# Interface changes in an antibody Fv designed against an S1 motif protein

The starting design is an antibody Fv modelled against the strands and loops of an S1 motif domain-containing protein from Actinomycetes.

Target sequence: MSWTEFENTHTVGDIIEGVVAGTVPFGSWVEYLGVTGLVYQRQLPVGTTVSVRITNIDQDRQRFSLQEL

Starting design: VH: EVQLVESGGGLVQPGGSLRLSCAASGFTIRDYIIHWVRQAPGQGLEWVAYITPFNGGASYADSVKGRFTISADTSKNTAYLQMNSLRAEDTAVYYCARTDPGSISFSFQPVLDYWGQGTLVTVSS VL: DIQMTQSPSSLSASVGDRVTITCRASQSISNDLAWYQQKPGKAPKLLIYSTSTLQSGVPSRFSGSRSGTDFTLTISSLQPEDFATYYCQQTGFPTGEITFGQGTKVEIK

Predicted structure:
């Protein structure tokens, strides 16, 4: 999924299912159809599928913020 | 008022150990990211490590991995840097600094908005 | 690791001069760059984050900009209190590791 397609089909508050691609100390990177988001403050098991809510969309960085359900 | 006060610096022989403290006031460290940044005499800034005290997550520069451990005691509002197997190139002023959680949650950019005054570590025979 | 290369390493300038300092990232870092000022014997002070956003209390004579992986700090009219060393800093996406440039010393001519 391109970033443009993501922006046109999603908004803050949407619930998506993504795969944990990696972690940093301040959170976990989640891949959703080739687009990357951050779950802040959670170190989730890499390779797992998680249900998350979109909390912010950053056009300039082409990244989005997530909250685990 | 936000303050960070480093302590525990001093003279130590190569191979020795030292523990630095970063006492915070004016904010609760649990809600922030706490960094150590060092500066060797006449040199630039080198990031050393950071910790997220709410979950204990930590990251280290390659130059210190396996030798240094960052930790936090939220009940004392204090972060620590345990430095083992010290080398001459570890000689520096060590600063602690913080990152506001808002800058991470919206911008994914850990910036260091407040710094302590530093503590000098000298590793010399 | 992402390398940050600052230029120049030092410069001499007079009060009122326009000063430009550059920082180049070894790969794309989006807008994830900050600038710090450090005076001798003092801790660094955050000036700019997210490439161009001024920290609260920082004078408007400071500005930041980006062209690709080249980032610029500009002081439009240098003041006596601006003689210091300046550092850029990036956060390594996706690792979260932090890298500083080597610094640029701004001295009185």

Every structure and every verdict on binding here comes from computation, not measurement. Binder residues carry H: (heavy) or L: (light), target residues have no prefix, and numbering is sequential along each chain.

CDR-H3 lies along the target's strands, hydrogen bonding through its backbone to R61 and S65 and resting H:F108 against L38, R63, F64 and S65. H:I33, H:Y50 and H:T52 gather around the P25–F26 loop. On the light chain, L:D32 forms salt bridges with R61 and R63, while L:F93 and L:P94 cover W29. Each round alters the working design, the best so far, and is compared with it.

## Round 1: H:Y50M + H:F54S + H:N55M

Predicted binding is about unchanged, so the starting design stays. H:M50 covers P25 and F26 as tyrosine does. The small H:S54 nearly loses Q41, while H:M55 trades a hydrogen bond to the P25 backbone for contact with Q41, R42 and Q43. Gains and losses may cancel.

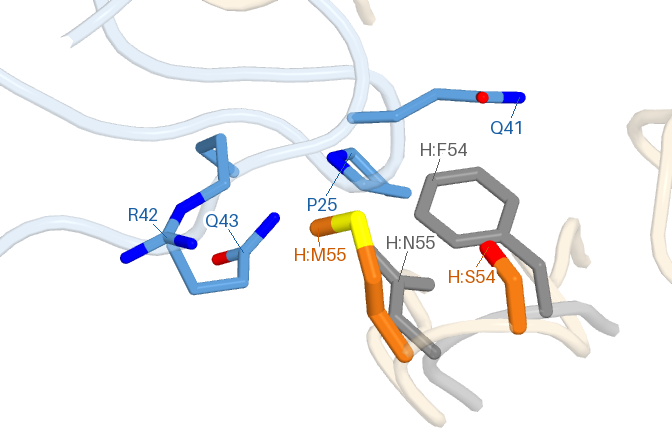
H:N55M and H:F54S near P25, Q41, R42 and Q43, with old side chains gray, new ones orange and target residues blue. The close-ups each come from a single predicted structure, whose polar contacts are dashed; a bond that most other predictions lack is treated as absent in the text.

## Round 2: H:S105M + H:F108Q + L:N31M

This set is predicted to strengthen binding and is carried forward. H:M105 keeps the backbone bond to S65 and adds contact with Y40. H:Q108 still lies against L38 and R63, but also reaches W29 and hydrogen bonds to the F64 backbone, which a phenyl ring cannot do. L:M31, like asparagine, only grazes D60 and R61. Elsewhere, H:D31 gains hydrogen bonds to Y40 and Q41, and H:S107 to R63. The heavy-chain changes offer plausible explanations, though neither is isolated.

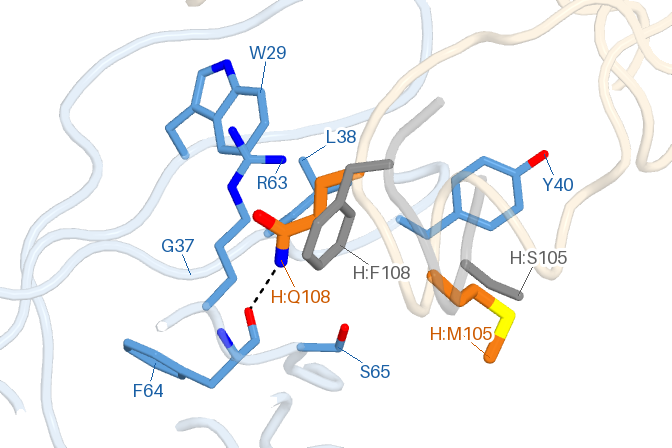
H:F108Q and H:S105M among W29, L38, Y40, R63, F64 and S65.

## Round 3: H:Y50D + H:T52E

The result is a large predicted loss. In the working design both positions touch P25 and F26, and H:T52 hydrogen bonds to the P25 backbone. The variant cannot be placed reliably, but carboxylates probably pay a heavy price for shedding water beside this nonpolar loop.

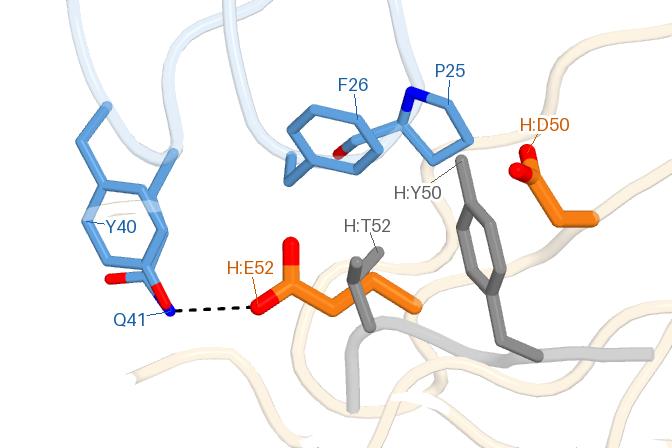
H:T52E and H:Y50D with P25, F26, Y40 and Q41.

## Round 4: H:S107T + H:Q108K

This variant is expected to be a weaker binder and is dropped. Its pose is uncertain, leaving its contacts unknown. Lysine would replace the amide that bonds to the F64 backbone with a positive charge near R63, and the branched threonine might crowd the spot where H:S107 meets R61 and R63.

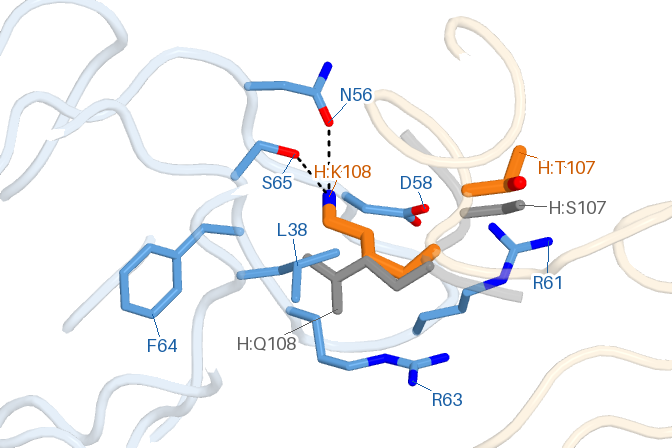
H:Q108K and H:S107T with L38, R61, R63, F64 and S65.

## Round 5: H:Y50T

The change is predicted to be roughly neutral, and tyrosine stays. Threonine touches P25 but no longer F26. H:T52 gains a bond to the F26 backbone and H:F106 a backbone bond to N56, perhaps offsetting the loss of H:T52's close fit against the loop and of the H:D31 bond to Q41.

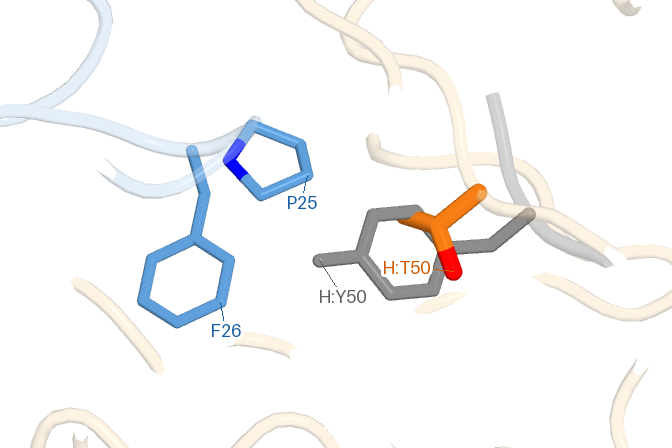
H:Y50T beside P25 and F26.

## Round 6: H:Q109E + H:P110H

A large predicted gain makes this the working design. H:Q109 has no lasting target contact, whereas H:E109 forms a salt bridge with R61. H:H110 rests on F26, as proline does. H:F106 gains a backbone bond to N56, while L:P94 loses its bond to W29 and H:T52 sits less closely against P25. Added charge pairing is the likeliest explanation, although the two changes are only tested together.

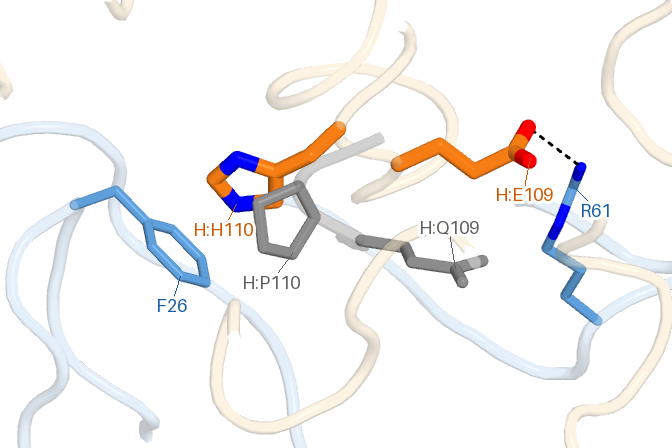
H:P110H and H:Q109E with F26 and R61.

## Round 7: H:Y50L

Leucine is predicted to strengthen binding greatly and is kept. It holds P25 and gives up F26, which H:I104 also leaves. In return, H:I33 reaches Y40, H:F54 reaches R42 and H:N55 reaches Q43. Removing the ring seems insufficient, since threonine is neutral here, as is methionine within round 1's set. Leucine's shape may let neighbouring residues settle onto the target, though those earlier variants also have different backgrounds.

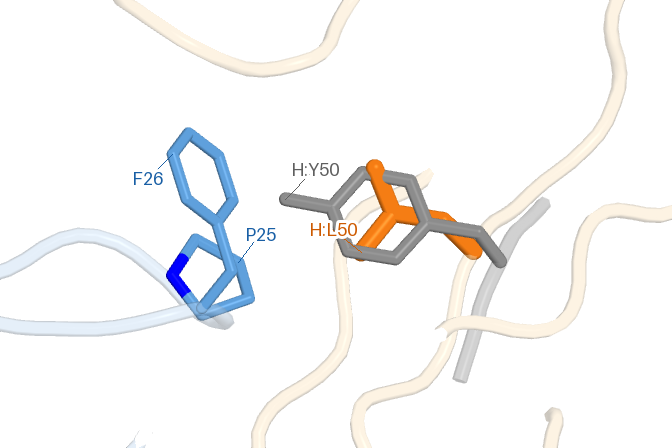
H:Y50L beside P25 and F26.

## Round 8: L:D32G

This change is predicted to weaken binding sharply. No dependable pose emerges, but glycine necessarily removes the carboxylate that pairs with R61 and R63, suggesting that these salt bridges anchor the light chain.

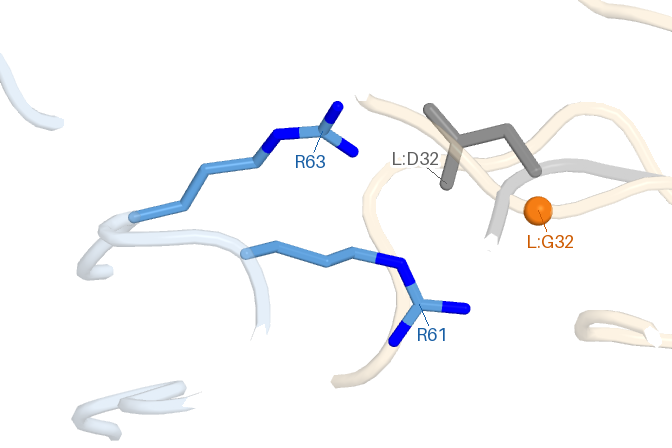
L:D32G near R61 and R63, with the variant laid onto the earlier design's pose.

## Round 9: H:Y32F + L:D32Q

The pair is expected to give a far weaker binder, again without a trustworthy pose. H:Y32 only brushes Y40 in the working design, so suspicion falls on the loss of L:D32. Glutamine can hydrogen bond but is neutral, and together with round 8 this suggests that the arginines need a charged partner.

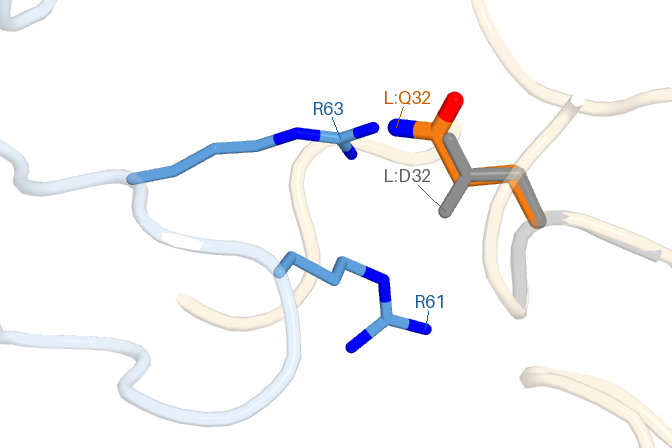
L:D32Q near R61 and R63, superimposed on the earlier design's pose.

## Round 10: H:Y32K + H:F106H

Predicted binding falls steeply. H:H106 keeps the backbone bond to N56 and replaces the phenyl ring's contact with a side-chain hydrogen bond. H:K32 loses even the faint touch on Y40. Although L:F93 gains F26, the H:R30 and H:D31 backbone bonds to Q41 and Y40 vanish, as does the H:I33 contact with Y40. H:Y32 may therefore help position CDR-H1, but a cost from histidine cannot be excluded.

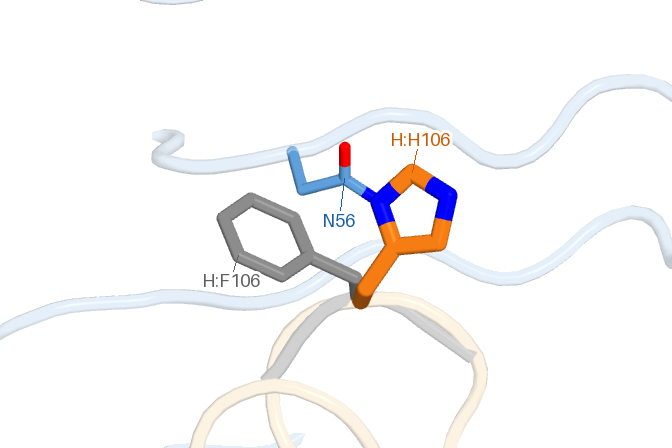
H:F106H beside N56.

## Round 11: H:R30K + H:N55D + L:F93Q

Together these bring a large predicted loss. H:K30 lacks the backbone bond to Q41. H:D55 loses asparagine's bonds to the P25 and Q41 backbones, plausibly because aspartate cannot donate to a carbonyl. L:Q93 abandons the aromatic contact with W29 and R63. Contacts with Y40 and R42 also loosen, and any of the three changes could contribute.

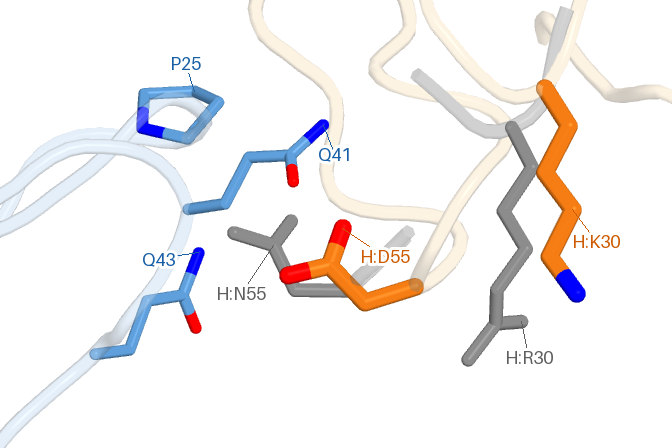
H:N55D and H:R30K with P25, Q41 and Q43.

## Round 12: H:M105L + H:Q108F + L:M31N

The combination is predicted to weaken binding. H:L105 keeps Y40 and S65 and adds a backbone bond to N56, while L:N31 exchanges methionine's now closer contact with D60 and R61 for a backbone bond to R61. H:F108 loses W29 and the bond to the F64 backbone, and H:S107 loses its bond to R63. This partial reversal of round 2 is consistent with a preference for H:Q108, without proving it.

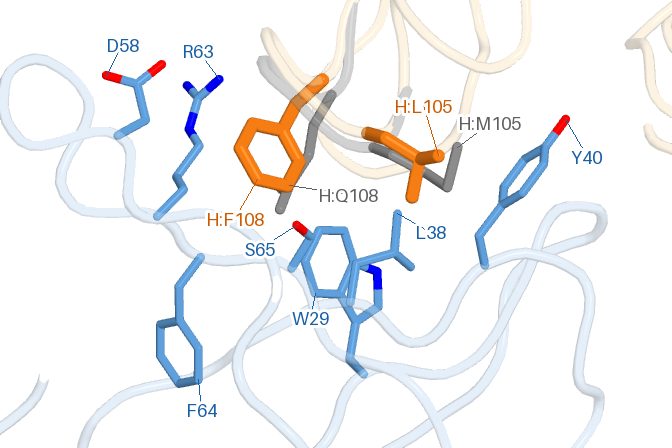
H:Q108F and H:M105L among W29, L38, Y40, R63, F64 and S65.

## Round 13: H:D31S + H:F54Y + H:G57A

A much weaker binder is expected. H:S31 bonds through its backbone to Q41 as well as Y40, and H:A57 closes on P25. However, H:Y54 leaves R42 and scarcely meets Q41, H:I33 leaves Y40, and the bonds from H:R30 to Q41 and H:N55 to P25 disappear. The added hydroxyl or methyl may disturb a closely fitted CDR-H2.

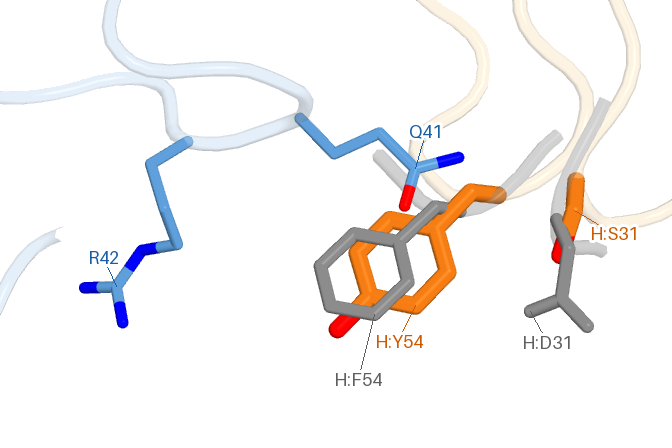
H:F54Y and H:D31S beside Q41 and R42.

## Round 14: H:S59Y + H:M105T

The outcome is a predicted loss. H:Y59 lies against V24 and P25, where serine only skims P25, and H:T105 retains methionine's contacts with Y40 and S65. These local contacts do not explain the decline, which may reflect H:I33 and H:F54 slipping off Y40 and R42.

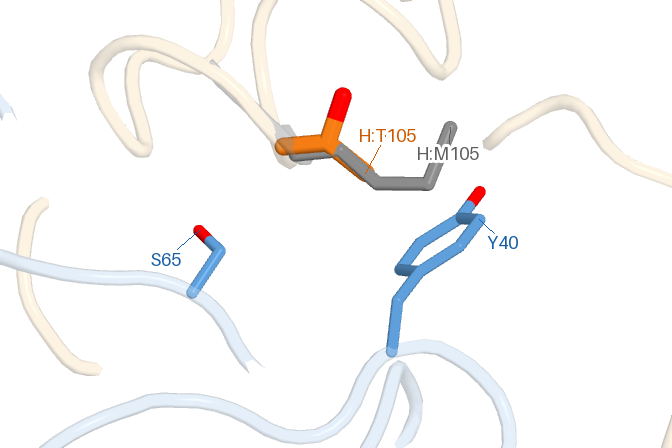
H:M105T with Y40 and S65.

## Round 15: H:T52I

This single change is predicted to weaken binding severely. Isoleucine touches P25 and F26 but has no hydroxyl to bond to the P25 backbone. CDR-H1 also loses its backbone bonds to Y40 and Q41 and its contact with F26. Along with the glutamate variant of round 3, this suggests a site suited to a small, neutral hydrogen-bond donor.

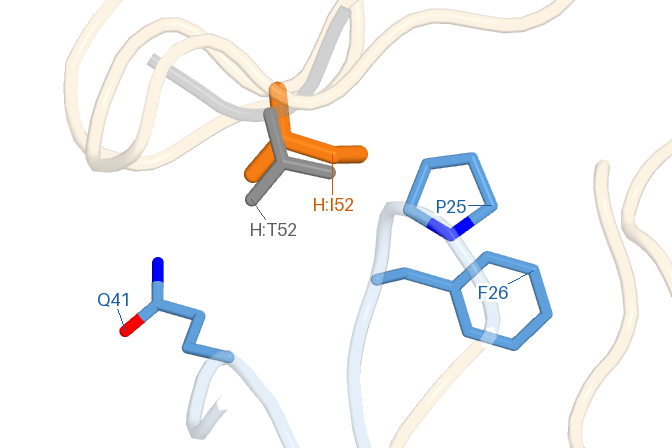
H:T52I with P25, F26 and Q41.

## Round 16: H:D31G + H:I33L

The variant is expected to be a weaker binder and is not kept. H:G31 preserves the backbone bond to Y40, and H:L33 still meets F26 and Y40, so the contacts offer no explanation. Greater loop flexibility or altered side-chain branching could be responsible.

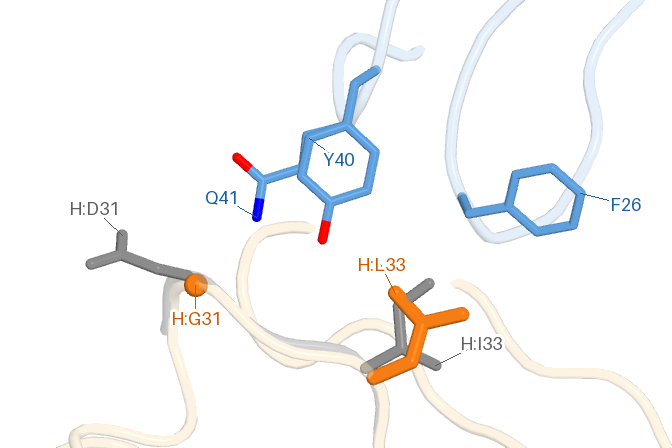
H:I33L and H:D31G with F26, Y40 and Q41.

## The final design and the target's preferences

The best design is the one reached in round 7, carrying H:Y50L + H:S105M + H:F108Q + H:Q109E + H:P110H + L:N31M. It is expected to be a far stronger binder than the start, and its interface is modelled with confidence.

Final design: VH: EVQLVESGGGLVQPGGSLRLSCAASGFTIRDYIIHWVRQAPGQGLEWVALITPFNGGASYADSVKGRFTISADTSKNTAYLQMNSLRAEDTAVYYCARTDPGSIMFSQEHVLDYWGQGTLVTVSS VL: DIQMTQSPSSLSASVGDRVTITCRASQSISMDLAWYQQKPGKAPKLLIYSTSTLQSGVPSRFSGSRSGTDFTLTISSLQPEDFATYYCQQTGFPTGEITFGQGTKVEIK

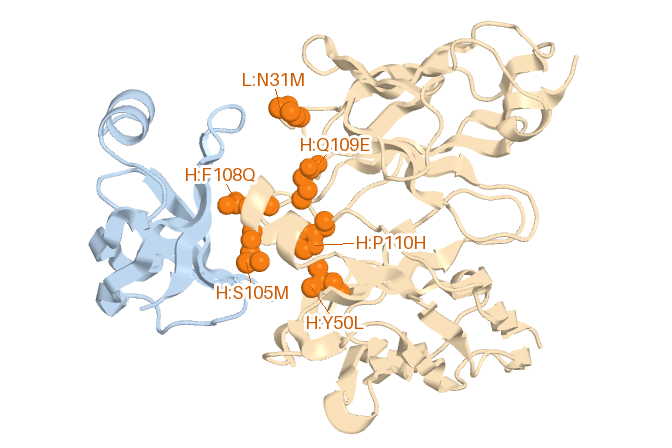
The final complex, with the target pale blue, the binder pale orange and side chains that differ from the start as orange spheres.

At R61 and R63, the predictions favor acidic partners, most clearly L:D32 and probably H:E109. Along the strands, they favor backbone hydrogen bonding from H:M105, H:F106 and H:S107, with the neutral amide of H:Q108 reaching the F64 backbone. The P25–F26 loop is best matched by aliphatic H:L50 and the donors H:T52 and H:N55. Nonpolar side chains complete the interface: H:I33 and H:M105 on Y40, H:F54 on Q41 and R42, and L:F93 on W29.

The predictions argue against removing the charge of L:D32 or the hydroxyl of H:T52. Less directly, the combined changes warn against acids beside P25 and F26, lysine near R63, and substitutions that pull CDR-H1 or CDR-H2 away from Y40–Q43, even when they add a contact of their own.